# Fitting a nanobody to the helical face of a DUF3572 protein

This site poses a mixed chemical problem. Leucine, valine and proline side chains lie among charged and polar groups on a mostly helical surface, so a binder has to cover the greasy patches without leaving buried polar groups unpaired. The target is a DUF3572 family protein from an unclassified Methylobacterium, and the binder is a nanobody. Every structure and outcome here is a computational prediction, and none was measured at the bench.

Target sequence: MNRKSLQDDGSTRATAADHNLAVDVLGWMVADEDRLFPFLNATGLSPEDVRASLSDPAFLVGVLDHVMGDEPVLLACAQGLDIKPERIAAAWRRLSPQQSDEF

Starting nanobody: QVQLVETGGGLVQPGGSLKLSCAASGSISSLVAMGWYRQAPGKQRELVATMLRGTPLISEDSVKGRFTISRDNAKNTVYLQMNSLKPEDTAVYYCNAVDGIFSAPDYWGQGTQVTVSS

A model of the two together, with the target as the first chain:
């Protein structure tokens, strides 16, 4: 792949826009039962659990992990939200503090 | 701060309808969800429906097809249209909102009683 670094807003820190994007990805996923039920089944979550978890950054990272782990799903989500897949990937990286053992 | 005010509760016969309203005021631009929970006597509070930025999520199979959530952005108000009401829908209905800021507590209304007489 020719992508070795992402063009972003010059920040490695998650922004409010990244959080809103993660919630929009969740919204895209819950809008169609064919997308919602595989996610709920894979995670063991109920819709109530989904709603209760919106303030939890780990949950939103998990939503993005689900989409990032399946390229057809990622591309469909990006198209449904009318954004580039790279925008989802950038939000995923900034919300995922994977540069340290703890964070 | 966000203040939530519920209206529309009351006493209704089985098979009847009610429309609940929840108006939000204050610092509302960062809210990412608004919706409804209910708590029946002796039971835990449970999610009924929520609007995730603009997408409805209906939580319970027992209300699917009978309850509809909608939003009027100009009034910063969400509505719960409840049709074909049953005695088991009797509960206090609470409006709830979530700020998009991590670790911020949810906002709650005071609740409005819905009673479906059997």
């Amino acid at each position: 792949m020719n992508r070795k670094s992402l063009q972003d807003d010059g920040s490695t820190r998650a922004t409010a826009a990244d959080h809103n994007l993660a919630v929009d990805v969740l919204g895209w996923m819950v809008a169609d039962e064919d997308r919602l039920f595989p996610f709920l089944n894979a995670t063991g979550l109920s819709p109530e659990d989904v709603r209760a978890s919106l303030s939890d950054p780990a949950f939103l990272v998990g939503v993005l992990d689900h989409v990032m782990g399946d390229e057809p799903v990622l591309l469909a989500c990006a198209q449904g939200l009318d954004i580039k897949p790279e925008r989802i990937a950038a939000a995923w990286r900034r919300l995922s503090p994977q540069q340290s053992d703890e964070f | 701060q966000v203040q939530l005010v519920e209206t529309g509760g009351g006493l209704v016969q089985p098979g009847g309808s009610l429309k609940l309203s929840c108006a939000a005021s204050g610092s509302i631009s960062s809210l990412v969800a608004m919706g409804w929970y209910r708590q029946a006597p002796g039971k835990q509070r449970e999610l009924v429906a929520t609007m995730l930025r603009g997408t409805p999520l209906i939580s319970e199979d027992s209300v699917k097809g009978r309850f509809t959530i909608s939003r009027d952005n100009a009034k910063n108000t969400v509505y719960l249209q409840m049709n074909s009401l049953k005695p088991e829908d009797t509960a206090v209905y609470y409006c709830n909102a979530v700020d998009g800021i991590f670790s911020a507590p949810d906002y709650w209304g005071q609740g409005t009683q819905v009673t479906v007489s059997s």

Numbering is sequential along each chain, with no antibody scheme applied. At the start, the nanobody's CDR2 lies along the target helix carrying Val23 and Gly27, while CDR3 reaches target His19 and helps surround target Arg51. Each design is compared with the template, meaning the best design up to that point.

## S103F

Ser103 in CDR3, which only grazes target Ser55, becomes phenylalanine. Predicted binding is improved, and this design becomes the template.

Phe103 rests against target Pro57 and makes a backbone-to-backbone hydrogen bond with target Ser55. Binder Arg53 also gains a hydrogen bond to target Asn20. Aromatic rings pack well against proline, which may hold the loop where its backbone can pair with the target's.

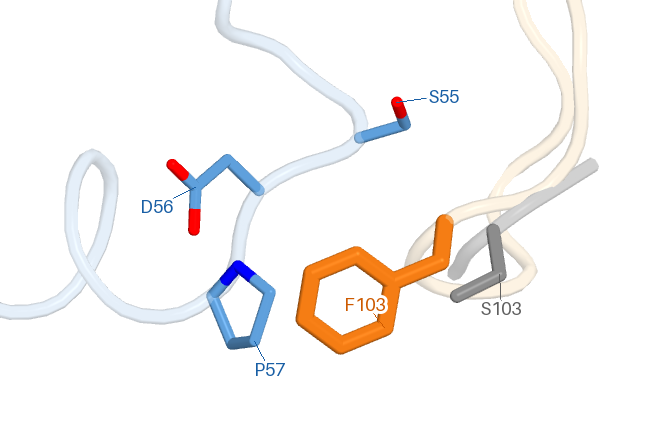
S103F beside target Ser55, Asp56 and Pro57, with the old side chain gray, the new one orange and target residues blue. Dashes in these pictures mark polar contacts in a single prediction; the text follows the consensus of the predictions, so the two can differ.

## L52N/P56L

In CDR2, Leu52 sits against target Leu26 and Leu54, and Pro56 brushes target Val30. Replacing them with asparagine and leucine is predicted to be severely damaging, so the template stays.

No reliable bound arrangement emerges. A polar amide is probably a poor partner for two leucines, and losing proline may loosen the loop, but the two effects cannot be separated.

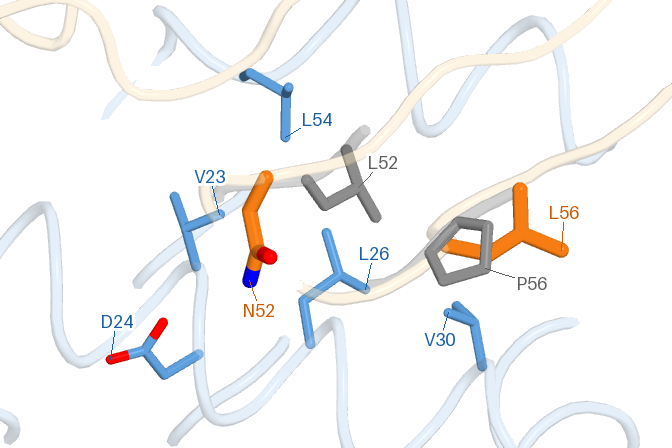
L52N/P56L laid onto the template's pose, with target Val23, Leu26, Val30 and Leu54.

## F102L

Binder Phe102, which contacts target His19, Pro57, Leu60 and Leu95, becomes leucine. The design is predicted to bind more weakly and is dropped.

Leu102 keeps target His19 and Pro57 but loses both target leucines. Being hydrophobic is apparently not enough here, since the ring spans a patch that the smaller side chain cannot.

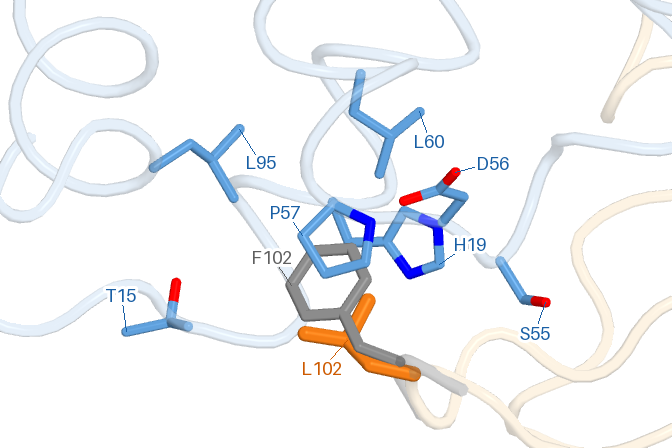
F102L among target His19, Pro57, Leu60 and Leu95.

## A97P

Proline replaces Ala97, at the base of CDR3 and in marginal contact with target Arg51. Predicted affinity decreases sharply, and the template is kept.

The nanobody can no longer be placed confidently on the target. Proline removes a backbone NH and restricts the chain's geometry, so it may distort the stretch where binder Asn96 and Val98 meet target Arg51.

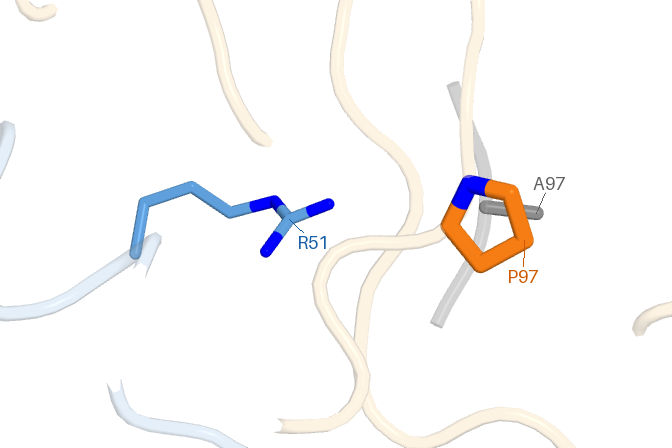
A97P laid onto the template's pose, next to target Arg51.

## V98L

Binder Val98, lying against target Arg51 and Leu54, is lengthened to leucine. The replacement is predicted to be advantageous and joins S103F in the template.

Leu98 keeps both contacts and adds target Ser55. Binder Ala33 now meets target Arg51, and binder Leu57 reaches target Val30 and Val50. In exchange, binder Leu52 leaves target Leu54, and binder Arg53 loses its hydrogen bond to target Asn20. The extra carbon seems to fill space and let the whole interface settle a little differently.

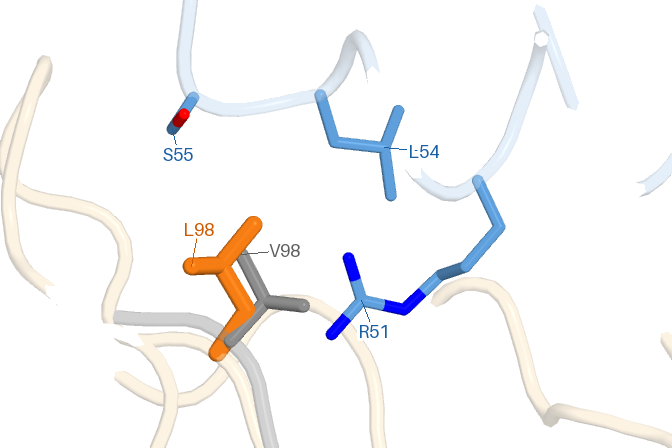
V98L with target Arg51, Leu54 and Ser55.

## A104T

Ala104 in CDR3, just within reach of target Ser55, becomes threonine. Predicted binding is greatly reduced, and alanine stays.

Thr104 makes the same faint contact, and the only loss is between binder Leu57 and target Val30. The contacts do not explain so large a drop.

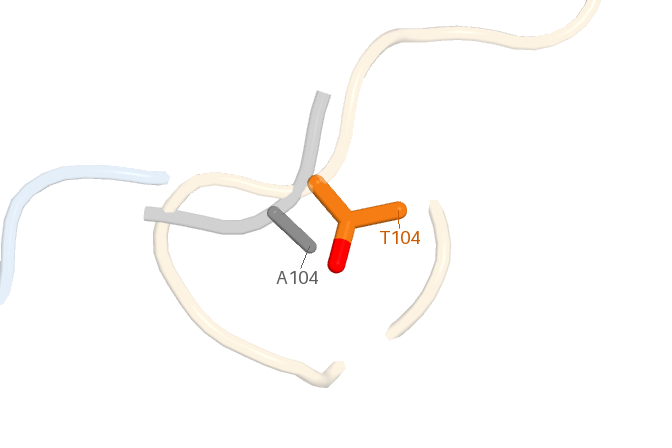
A104T, with no target residue close enough to be drawn.

## R53L

Binder Arg53 lies across target Asn20, Val23 and Asp24, forming a salt bridge with the aspartate. With leucine in its place, the design is predicted to bind far more weakly and is discarded.

Leu53 contacts target Val23, Leu26 and Gly27. Its CDR2 neighbors rearrange: Leu52 trades target Leu26 for Leu54, Thr55 loses target Gly27, and Leu57 loses target Val30. The new nonpolar contacts probably cannot repay the lost charge pair and the disturbed packing.

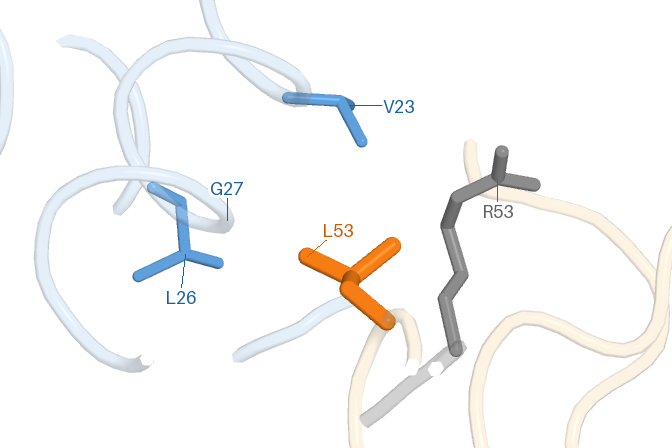
R53L with target Val23, Leu26 and Gly27, the old binder laid onto the new pose.

## L57P

Proline replaces binder Leu57, which covers target Val30, Pro47 and Val50. Predicted affinity decreases steeply, leaving the template as it is.

The new proline has no lasting contact with the target. Binder Leu52 and Pro56 pick up contacts, while binder Arg53 and Thr55 lose some. Proline likely leaves the hydrophobic patch uncovered and reshapes CDR2 as well.

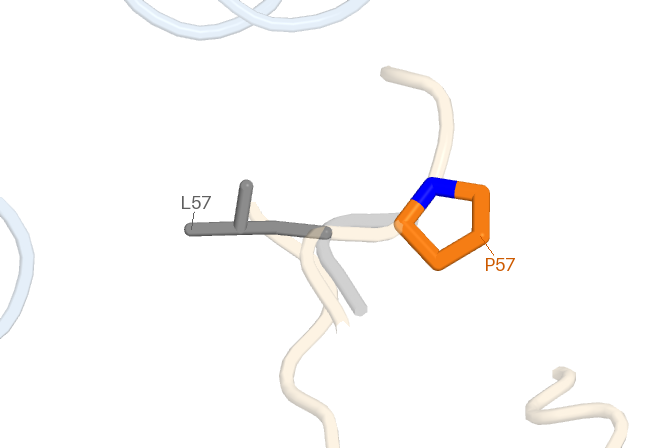
L57P with the old binder laid onto the new pose and no target residue near enough to draw.

## L52I/T55S

Binder Leu52 currently touches target Leu26, and binder Thr55 rests on target Gly27 and Ala31. They become isoleucine and serine. This design is predicted to bind more tightly, and both replacements enter the template.

Ile52 contacts both target Leu26 and Leu54. Binder Ser55 hydrogen-bonds to the backbone of target Gly27 and fits against that glycine, Val30 and Ala31. Binder Arg53 regains its hydrogen bond to target Asn20 but packs less against Asn20 and Asp24, and binder Gly100 loses a backbone hydrogen bond to target His19.

Glycine leaves a helix backbone accessible, which plausibly suits a small hydroxyl side chain. Neither replacement is tested alone, however, so the credit belongs to the pair.

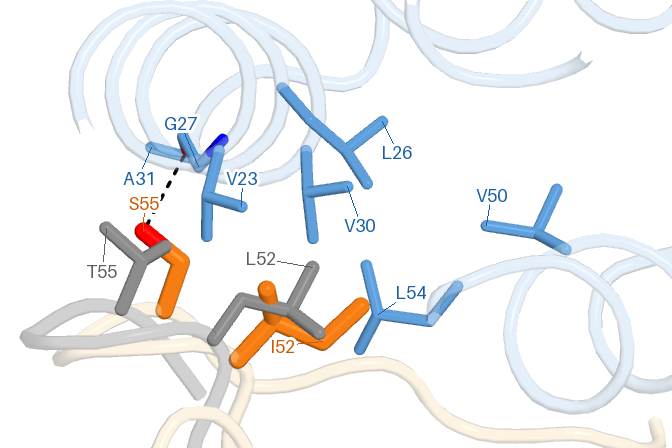
L52I/T55S with target Leu26, Gly27, Val30, Ala31 and Leu54.

## P56G/L57T

Binder Pro56, which skims target Val30, becomes glycine, and binder Leu57, on target Val30, Pro47 and Val50, becomes threonine. Predicted binding is reduced, and neither is kept.

Both new residues make only faint contacts. Binder Ile58 takes over target Pro47 and Val50, but binder Ser55 and Arg53 lose their hydrogen bonds to the target. A more flexible loop, a shorter and more polar residue over the patch, or both could be responsible.

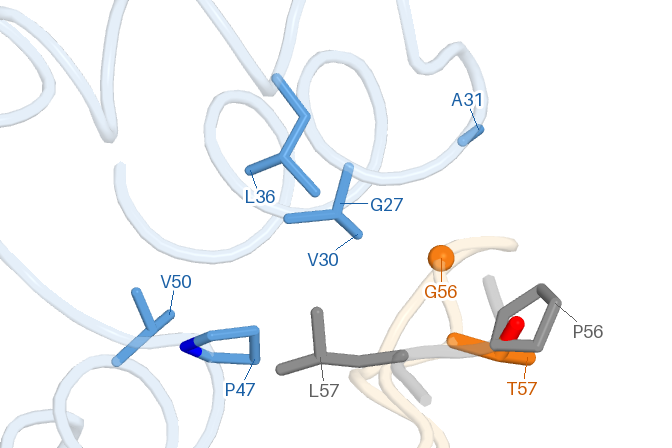
P56G/L57T with target Gly27, Val30, Ala31, Pro47 and Val50.

## G100S/A104T

In CDR3, Gly100 now has no stable target contact, and Ala104 grazes target Ser55. With serine and threonine there, predicted binding is essentially unchanged, and the template stands.

Neither new residue engages the target, and binder Phe103 loses its backbone hydrogen bond. A104T alone is very costly on the earlier template, so its effect seems to depend on context, whether that is Ser100 or the revised CDR2.

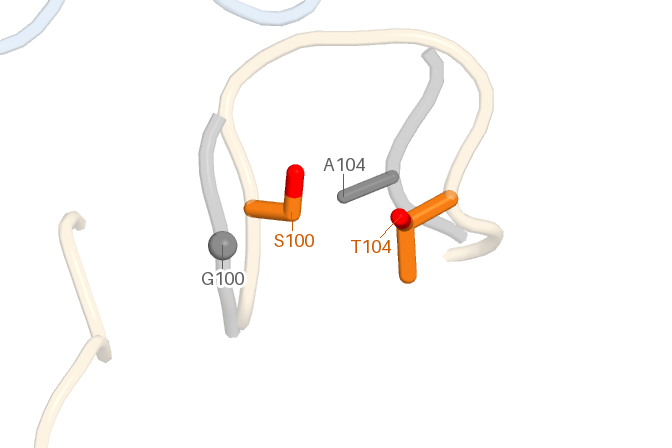
G100S/A104T, with no target residue within drawing distance.

## D106E

Binder Asp106, the salt-bridge partner of target Arg51, becomes glutamate. The replacement is predicted to be tolerated, without a gain, and is not adopted.

Glu106 makes the same salt bridge. The two flexible side chains can presumably absorb one extra methylene.

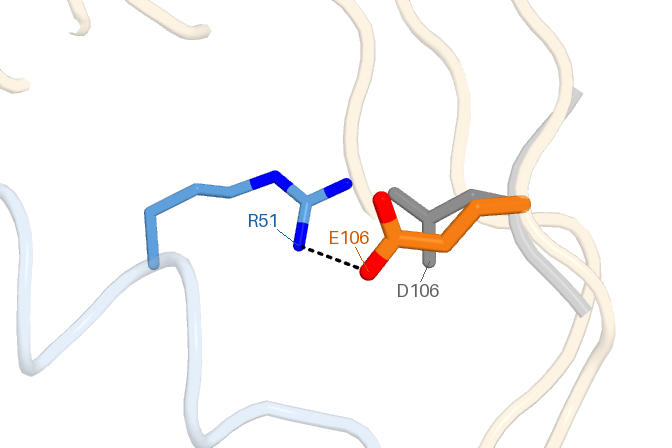
D106E beside target Arg51.

## L57F/D106G

Phenylalanine replaces binder Leu57 over target Val30, Pro47 and Val50, while glycine replaces binder Asp106 opposite target Arg51. Predicted affinity decreases greatly, and the template is retained.

There is no trustworthy pose to inspect. Removing the arginine's countercharge is a plausible cause, but this design cannot distinguish that from the added bulk in CDR2.

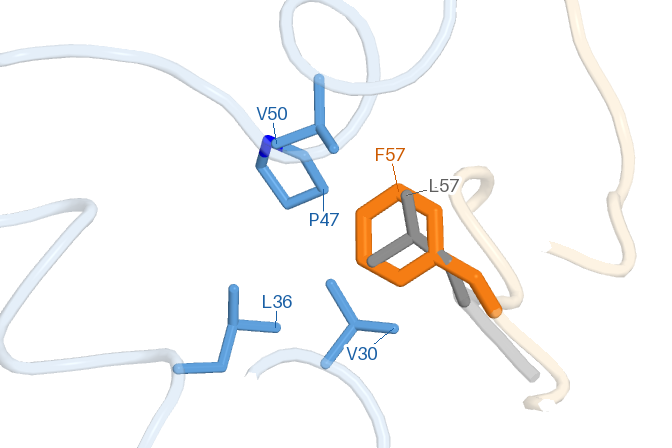
L57F with target Val30, Leu36, Pro47 and Val50.

## P105V/D106E

Binder Pro105, which has no regular target partner, becomes valine, and binder Asp106, paired with target Arg51, again becomes glutamate. Predicted affinity stays about level, so the template does not change.

The salt bridge persists, and binder Ile101 gains target Asn20. Binder Leu98 loses target Ser55, and binder Phe103 loses both its hydrogen bond and its contact with target Pro57. CDR3 can apparently rearrange here at little net cost.

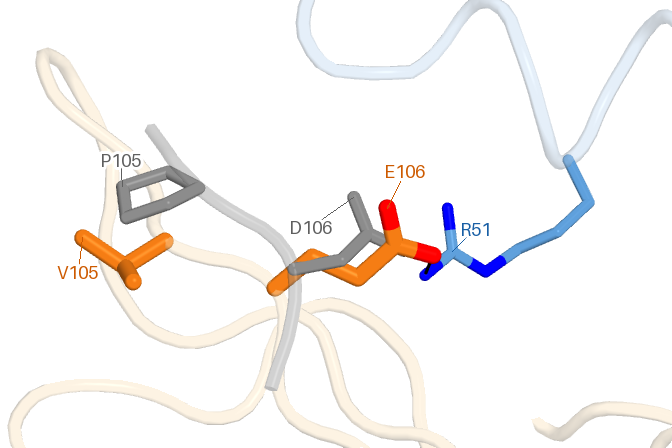
P105V/D106E with target Arg51.

## L31F/I101T

Leu31 in CDR1 makes no consistent target contact, whereas Ile101 in CDR3 leans on target Ala16 and His19. Changing them to phenylalanine and threonine leaves predicted binding about unchanged, and neither is carried forward.

Neither new side chain holds a target contact. Elsewhere, binder Arg53 gains a hydrogen bond to the backbone of target Asn20, and binder Leu98 picks up target Arg51. Either the isoleucine contributes little or these gains offset its loss.

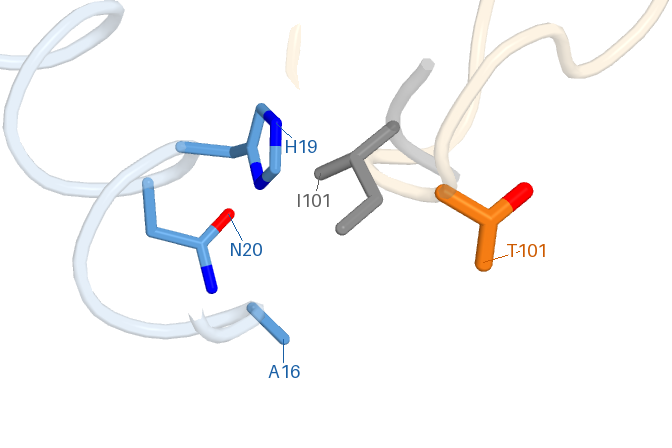
I101T near target Ala16, His19 and Asn20.

## L57F/A104M

Binder Leu57, on target Val30, Pro47 and Val50, again becomes phenylalanine, and methionine replaces binder Ala104 at the edge of target Ser55. The design is predicted to bind more weakly and is set aside.

Phe57 keeps all three contacts and adds target Leu36, but binder Ser55 loses target Val30. Met104 remains peripheral. The ring may crowd CDR2, although methionine could also be at fault. The milder loss than with L57F/D106G suggests that removing the acid contributes there.

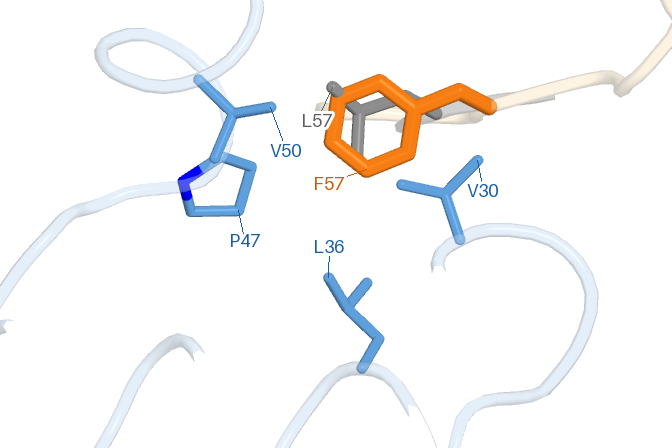
L57F among target Val30, Leu36, Pro47 and Val50.

## I52M/S59E

Binder Ile52, against target Leu26 and Leu54, becomes methionine, and binder Ser59, lightly touching target Pro47, becomes glutamate. The pair is predicted to be highly damaging and is not kept.

Met52 reaches the same two leucines, Glu59 finds no steady partner, and binder Ser55 loses target Val30. These small shifts hardly account for the outcome. Methionine's flexibility or the added negative charge might matter, but neither is isolated.

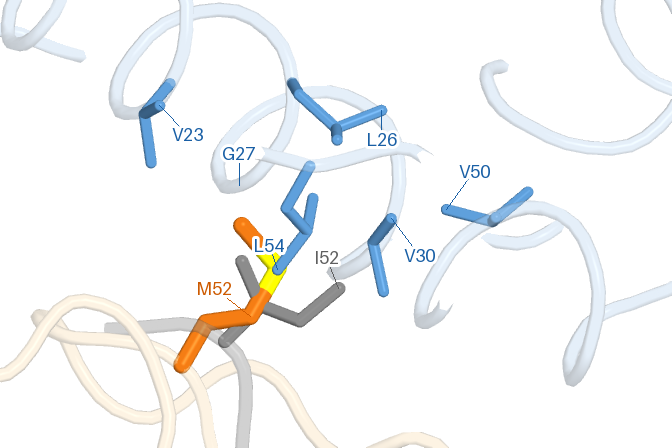
I52M with target Val23, Leu26, Val30, Val50 and Leu54.

## The final design: L52I/T55S/V98L/S103F

The best design overall carries these four replacements. It is predicted to bind far more tightly than the starting nanobody, and its interface is modelled with confidence.

Final sequence: QVQLVETGGGLVQPGGSLKLSCAASGSISSLVAMGWYRQAPGKQRELVATMIRGSPLISEDSVKGRFTISRDNAKNTVYLQMNSLKPEDTAVYYCNALDGIFFAPDYWGQGTQVTVSS

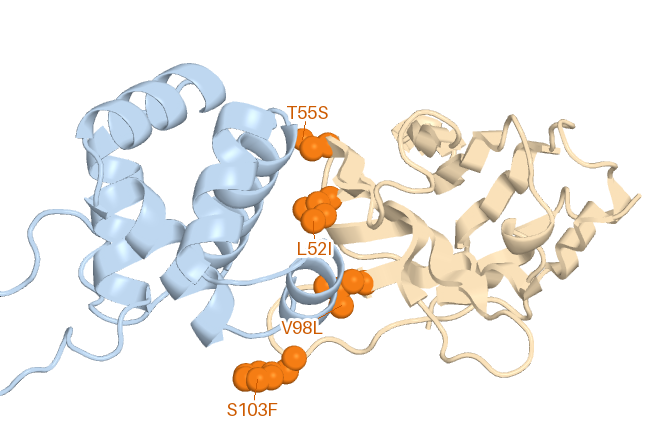
The final complex, with the target pale blue, the binder pale orange and the side chains that differ from the start as orange spheres.

## What this target wants from a binder

In CDR2, the predictions favor medium-sized aliphatic side chains on the hydrophobic patches: binder Ile52 on target Leu26 and Leu54, and binder Leu57 on target Val30, Pro47 and Val50. Polar partners sit between them. Binder Arg53 pairs with target Asp24 and Asn20, and the small binder Ser55, favored together with Ile52, reaches the backbone of target Gly27.

In CDR3, they favor larger hydrophobic residues: Leu98 against target Leu54 and Ser55, Phe102 across target His19, Pro57 and Leu95, and Phe103 on target Pro57. They also favor keeping an acid at binder position 106, either aspartate or glutamate, for target Arg51. Binder Ala33, Leu47, Thr50 and Asn96 surround that same arginine.

Binder positions 31, 100, 101 and 105 accept the replacements tried, whereas position 104 is unpredictable despite its slight contact, so alanine is the safer choice. The predictions argue against proline at binder positions 57 and 97, shrinking Phe102, and trading Arg53 for a nonpolar residue. On the less direct evidence of paired replacements, they also disfavor polar residues at 52 or 57, an aromatic ring at 57, and methionine at 52 combined with glutamate at 59.